Student: What is the starting design, and how does it sit? Here are the two sequences.

Target, a Se/S carrier protein-like domain-containing protein from Bacillota: MTLYIKVGSITNAQRSQRSLRQKGYKSIIKKLENPSPQDGCGYMVVVNTYTEEPISILIKEGIQIRGVERK

Starting minibinder: HALSRLTREERERFLNLISIILEIMSELIKRGEATREDLERQLNQAVDVFEEEYPDRPEAVEAAKEIVREILNA

Predicted starting complex, target first:
Amino acid sequence: MTLYIKVGSITNAQRSQRSLRQKGYKSIIKKLENPSPQDGCGYMVVVNTYTEEPISILIKEGIQIRGVERK
Amino acid sequence: HALSRLTREERERFLNLISIILEIMSELIKRGEATREDLERQLNQAVDVFEEEYPDRPEAVEAAKEIVREILNA
């Protein structure tokens, strides 16, 4: 399963990637091509996982979650 | 009646976001890793995100706030 976690800013995406790495999750930062206002600047963190633990990690770090897609 | 004041698109966008928050926060609270105050903060942030998407729809934002109040009073 791949999680696409929308976090808005590049600063939030970088914080997210660092926090996930500290917990053993590899992630990449991507930018949406046509972000909506809800997406902010449109940055997201992409994580391959079979659990939703990455989302809970980011919530506990105080990162605003603007959306999640599961593929 | 709060859901009836949202369009189908607005309902889908808002409910998808808060369902993820509720799923995660419920587990964290059950495990003693978060509080209901943390849940309230996350749900209020979701309303802020929704308002950014629909800045010209104050009645939709008020409906979203009412949904959050109902969740927090449950």

Tutor: All structures and binding outcomes here are computed, with no experiment behind them. The binder's first helix lays Ile20, Ile24 and Leu28 across target Ile55, Ser56, Ile59, Lys60 and Val68. Binder Glu23, Glu33 and Glu52 form salt bridges with target Arg70, Lys60 and Arg66, respectively. Each mutant alters the binder and is compared with the running best.

Student: Tell me plainly whether Ile20 to Ser is predicted to help or harm binding.

Tutor: It harms, badly, and leaves no reliable pose. Ile20 rests on target Ile55 and Val68, greasy partners that probably suit a polar hydroxyl poorly.

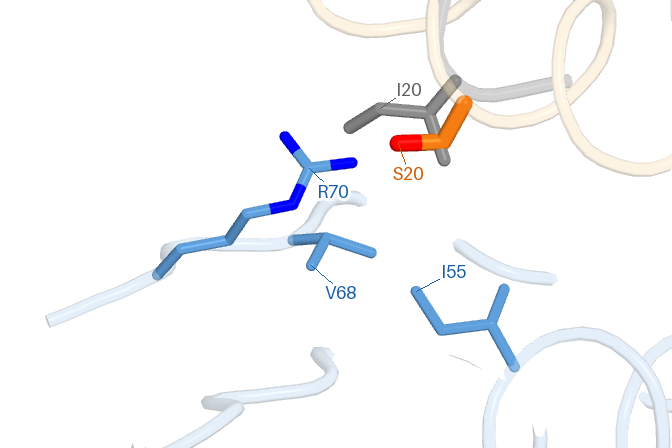
Ile20 to Ser on the earlier pose near target Ile55, Val68 and Arg70, with the old side chain gray, the new orange and target residues blue. Only one of the repeated predictions is pictured each time, with dashes for its possible hydrogen bonds; the description keeps to bonds found in a majority of the models.

Student: Do Ile24 to Leu and Leu28 to Pro enhance predicted affinity?

Tutor: No, they diminish it, and the placement becomes uncertain. Ile24 contacts target Ile55, Ser56 and Ile59, while Leu28 covers Ser56 and Lys60. Proline may disrupt the helix, though either mutation could be responsible.

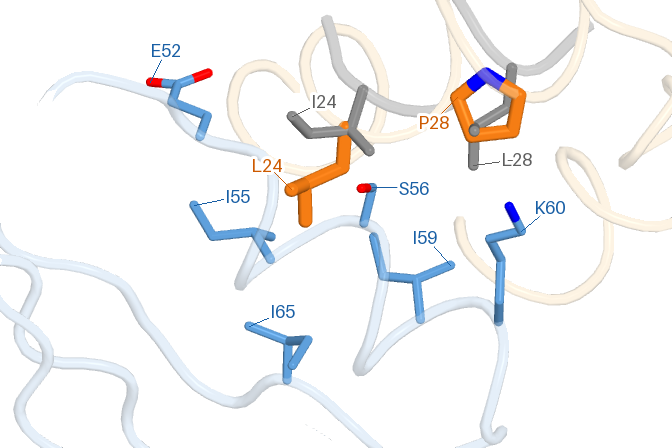
Ile24 to Leu and Leu28 to Pro on the earlier pose, near target Ile55, Ser56, Ile59 and Lys60.

Student: Does the mutant with Glu33 to Ala and Glu53 to Leu lose modelled affinity?

Tutor: Yes, and no dependable pose emerges. Alanine cannot keep the salt bridge to target Lys60, and leucine puts a greasy group beside polar target Gln38. Either might cost something.

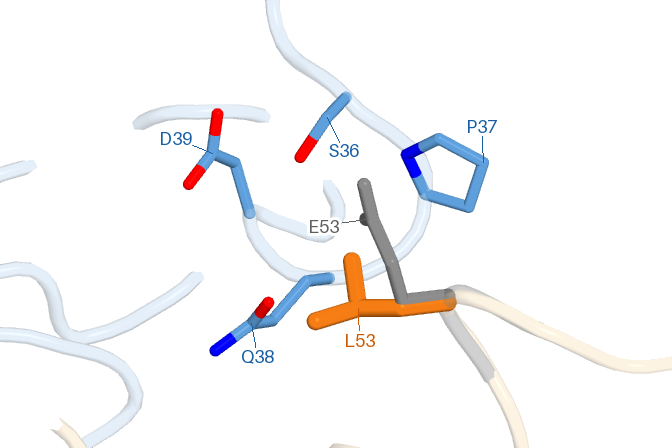
Glu53 to Leu on the earlier pose, near target Pro37, Gln38 and Asp39.

Student: Is Ile20 to Pro expected to help or harm?

Tutor: Neither, really. The binder sits differently, with proline against target Arg66 instead of Ile55 and Val68, so this says little about proline in the original pose. The starting design remains the running best.

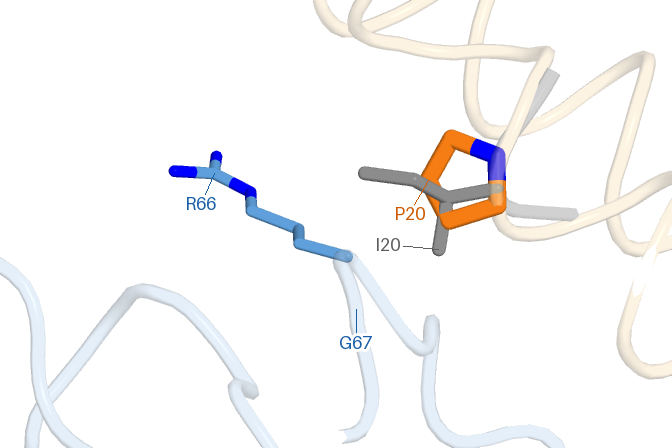
Ile20 to Pro near target Arg66 and Gly67, with the old binder laid onto the new pose.

Student: Does Ile24 to Ala enhance computed affinity?

Tutor: Yes, and it becomes the running best. Alanine keeps only the contact with target Ile59. Binder Ile20 leaves target Ile55 for Ile65 and Gly67, and binder Arg13 reaches target Gln38. Less bulk may let the helix settle more comfortably.

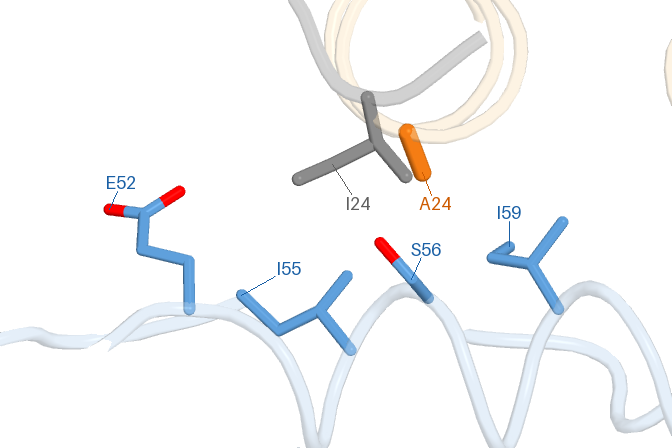
Ile24 to Ala near target Ile55, Ser56 and Ile59.

Student: Do Ile20 to Ala and Glu53 to Asp cost predicted affinity?

Tutor: No, they bring a large gain, and both carry forward. The pose shifts: Ala20 meets target Val68, and binder Leu17 takes over target Ile65 and Gly67 from Ile20. Asp53 only grazes target Gln38 and lacks the glutamate's bridge to Arg66. A closer fit is plausible, but the credit belongs to the pair.

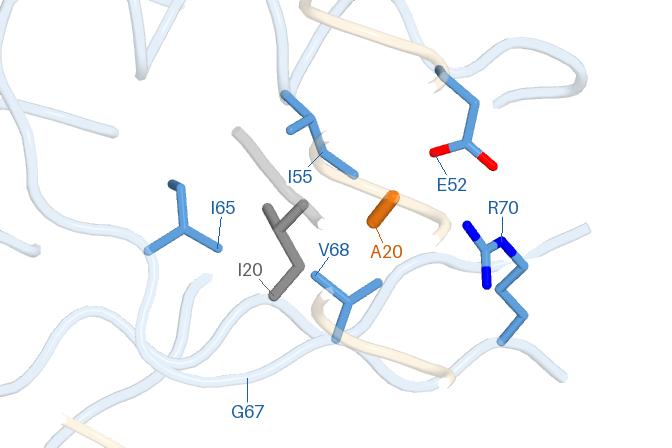
Ile20 to Ala near target Ile65, Gly67 and Val68.

Student: Do Leu17 to Ala and Glu33 to Leu help or harm predicted binding?

Tutor: They harm it greatly, and the pose changes. Ala17 lets go of target Ile65, Arg66 and Gly67. Leu33 trades the bridge to target Lys60 for a backbone hydrogen bond to Ser56. Anchors at both ends of the interface seem to be lost.

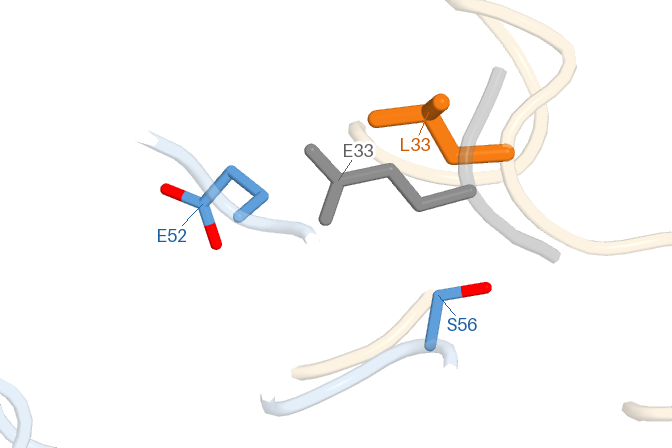
Glu33 to Leu near target Glu52 and Ser56, with the old binder laid onto the new pose.

Student: Is affinity expected to rise with Ser19 to Trp and Ala20 to Val?

Tutor: No, it falls sharply. Ser19 brushes target Arg70, whereas tryptophan finds no lasting partner. Val20 still meets target Val68, but binder Leu17 loses target Gly67 and binder Ala24 loses target Ile55. Added bulk may prop the helix away.

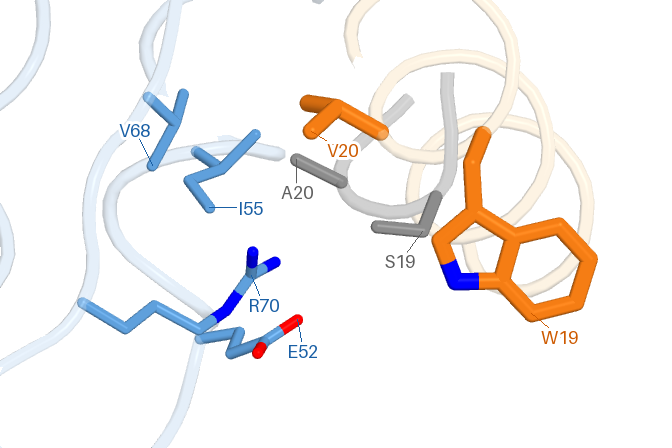
Ser19 to Trp and Ala20 to Val near target Ile55, Val68 and Arg70.

Student: Do Asn16 to Val and Ala20 to Glu lose modelled affinity?

Tutor: Yes, a great deal, with no trustworthy pose. Asn16 only skims target Val68 and Arg70. I suspect the charge placed against nonpolar Val68, where Ala20 sits, but this mutant cannot isolate it.

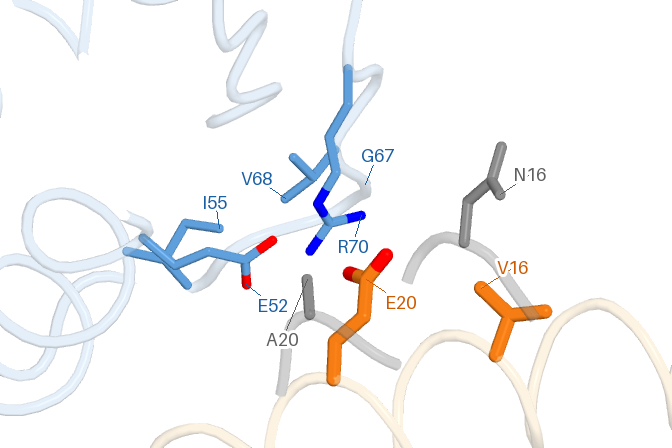
Asn16 to Val and Ala20 to Glu near target Val68 and Arg70.

Student: Are Glu23 to Pro and Ala24 to Arg predicted to help or harm?

Tutor: They harm severely. Pro23 gives up contact with target Glu52. Arg24 bridges to that glutamate and touches target Ile55 and Ile59, but Ala24's backbone hydrogen bond to target Ser56 disappears. Binder Leu17 also leaves target Ile65 and Gly67. Crowding or a distorted helix could outweigh the new bridge.

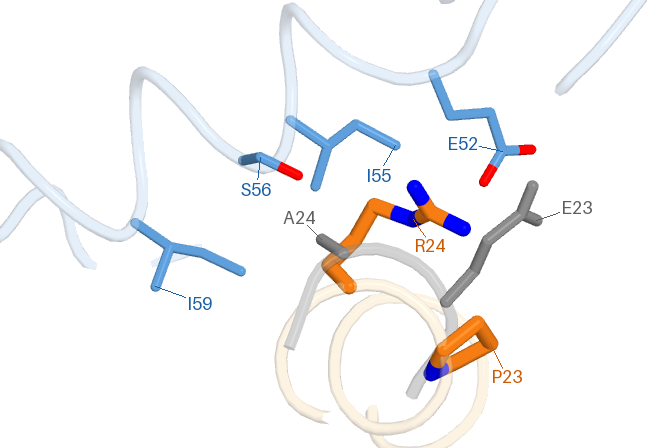
Glu23 to Pro and Ala24 to Arg near target Glu52, Ile55, Ser56 and Ile59.

Student: Do Ala24 to Ile and Gln42 to Tyr enhance computed affinity?

Tutor: No, it drops steeply, and the binder has no convincing placement. Ala24 lies close against target Ile55 and Ser56, and Gln42 against Ile59. Both replacements are larger and may not fit.

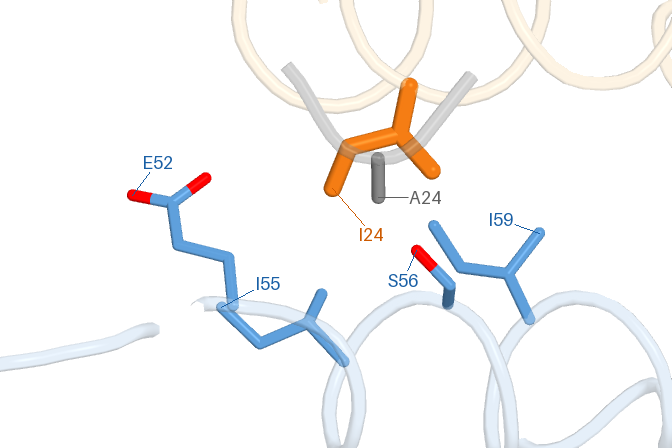
Ala24 to Ile near target Ile55, Ser56 and Ile59.

Student: Is affinity predicted to fall with Glu52 to Leu and Tyr54 to Asp?

Tutor: Yes, a long way. Leu52 touches target Pro37 but cannot bridge to Arg66, and Asp54 drops the tyrosine's contact with target Gln38. The lost charge pair is a plausible cause, though not separately tested.

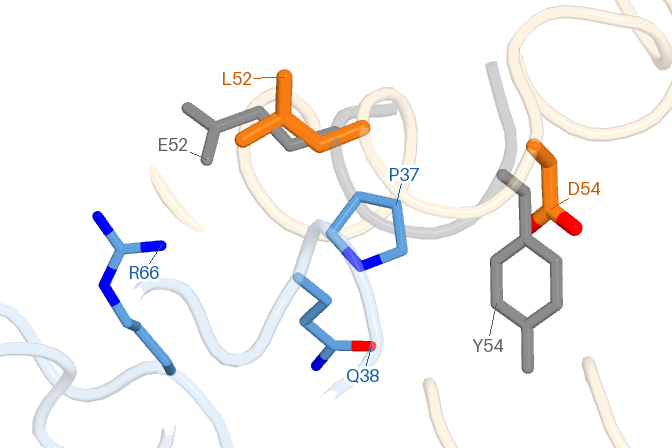
Glu52 to Leu and Tyr54 to Asp near target Pro37, Gln38 and Arg66.

Student: Do Leu28 to Ala and Arg69 to Glu help or harm modelled binding?

Tutor: They do heavy harm, leaving the pose unresolved. Alanine probably cannot cover target Ser56 and Lys60 as leucine does. Binder Arg69 has no stable target contact, but reversing its charge could matter indirectly.

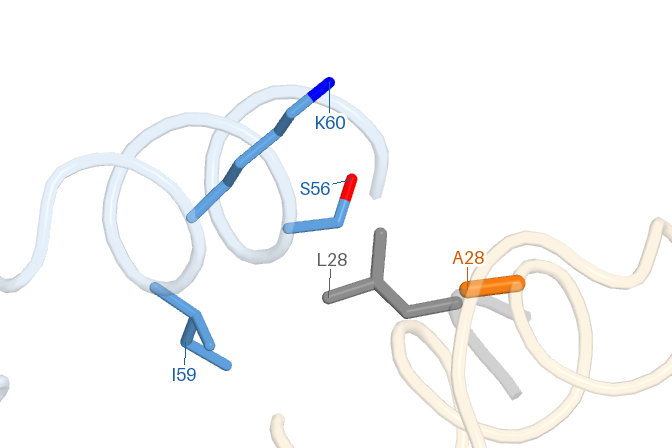
Leu28 to Ala near target Ser56, Ile59 and Lys60.

Student: Does Ala20 to Tyr enhance predicted affinity?

Tutor: No, it is much diminished. Tyrosine touches target Ile55, Ile65, Gly67 and Val68 and hydrogen bonds to the Ile65 backbone. Yet binder Leu17 loses target Ile65, Arg66 and Gly67. The ring apparently gains its contacts by displacing a useful neighbor.

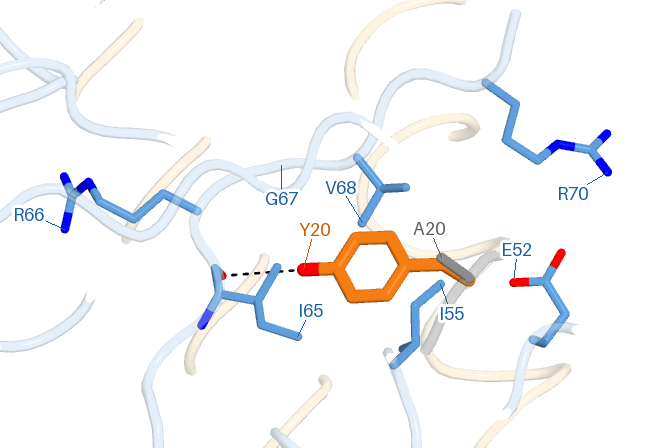
Ala20 to Tyr near target Ile55, Ile65, Gly67 and Val68.

Student: Do Arg13 to Lys and Leu17 to Ile lose expected affinity?

Tutor: Yes, heavily, and no pose is credible. Arg13 bridges to target Asp39, despite nearby Lys6, and Leu17 lies along target Ile65, Arg66 and Gly67. Charge and greasiness are preserved, so reach or shape may matter.

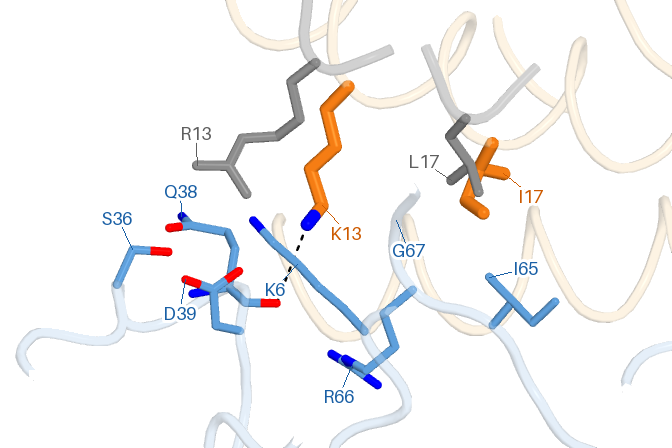
Arg13 to Lys and Leu17 to Ile near target Lys6, Asp39, Ile65 and Arg66.

Student: Do Val49 to Ile and Tyr54 to Asn help or harm predicted binding?

Tutor: Neither, really, so they are not kept. Ile49 retains target Arg66 and adds Gln64, while Asn54 loses target Gln38. Binder Asp53 gains a bridge to target Arg66. These changes may cancel out.

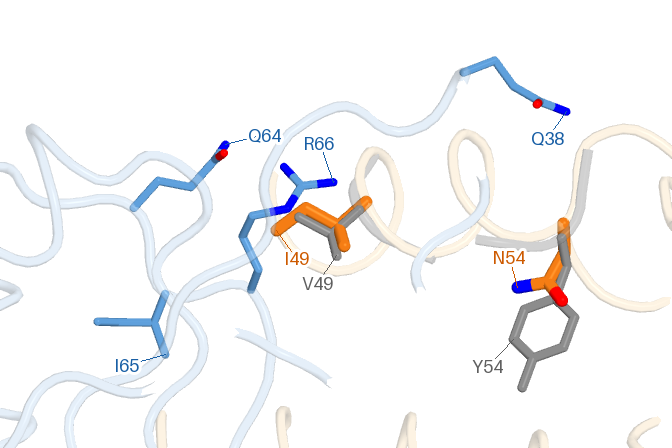
Val49 to Ile and Tyr54 to Asn near target Gln38, Gln64 and Arg66.

Student: Do Glu23 to Arg and Glu27 to Arg enhance modelled affinity?

Tutor: Yes, and this becomes the running best. Arg23 replaces a like-charge encounter with target Glu52 with a salt bridge, although it lies near target Arg70. Position 27, previously without a steady partner, now bridges to target Glu53, as does binder Arg31. Matching this acidic patch likely explains the pair's gain.

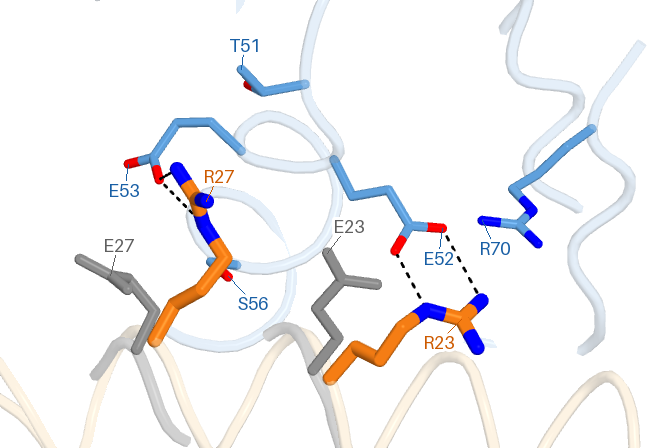
Glu23 to Arg and Glu27 to Arg near target Glu52, Glu53 and Arg70.

Student: Do Leu17 to Pro and Leu28 to Ala lose predicted affinity?

Tutor: Yes, a lot. Pro17 touches target Arg66 and Gly67 but leaves Ile65. Ala28 loses target Lys60 and scarcely reaches Ser56. Binder Ala24's hydrogen bond and Arg27's bridge also vanish, suggesting a poorly seated helix.

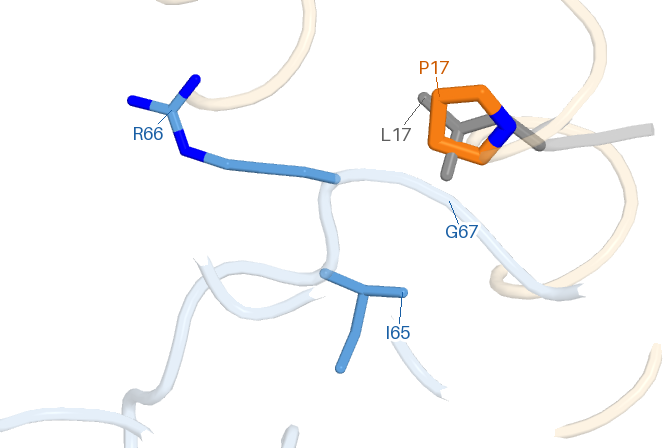
Leu17 to Pro near target Ile65, Arg66 and Gly67.

Student: Which design is best overall?

Tutor: The one carrying Ala20, Arg23, Ala24, Arg27 and Asp53. Its predicted binding is far better than the start's, with a confidently modelled interface.

Its sequence: HALSRLTREERERFLNLISAILRAMSRLIKRGEATREDLERQLNQAVDVFEEDYPDRPEAVEAAKEIVREILNA

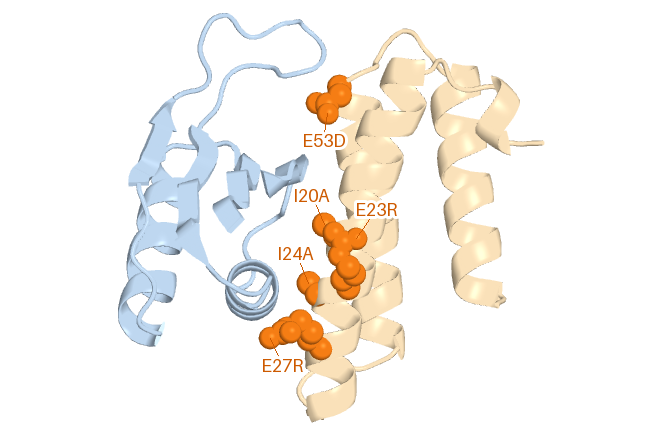
The final complex, with the target pale blue, the binder pale orange and side chains that differ from the start as orange spheres.

Student: So what does this target want from a binder?

Tutor: The predictions favor a helix with small nonpolar residues, alanines, at binder positions 20 and 24, facing target Val68, Ile55 and Ser56. Leucines flank them, at 17 against target Ile65 and Arg66 and at 28 against target Ser56 and Lys60.

Around that core, they favor complementary charges. Binder arginines at 13 and 23 meet target Asp39 and Glu52, and those at 27 and 31 meet target Glu53. Binder Glu33 pairs with target Lys60, and binder Glu52 and Asp53 with target Arg66.

They disfavor bulk at 20 or 24, polar groups at 20, replacing the flanking leucines and neutralizing Glu33 or Glu52. Most of that evidence comes from paired mutations, so individual preferences remain inferences.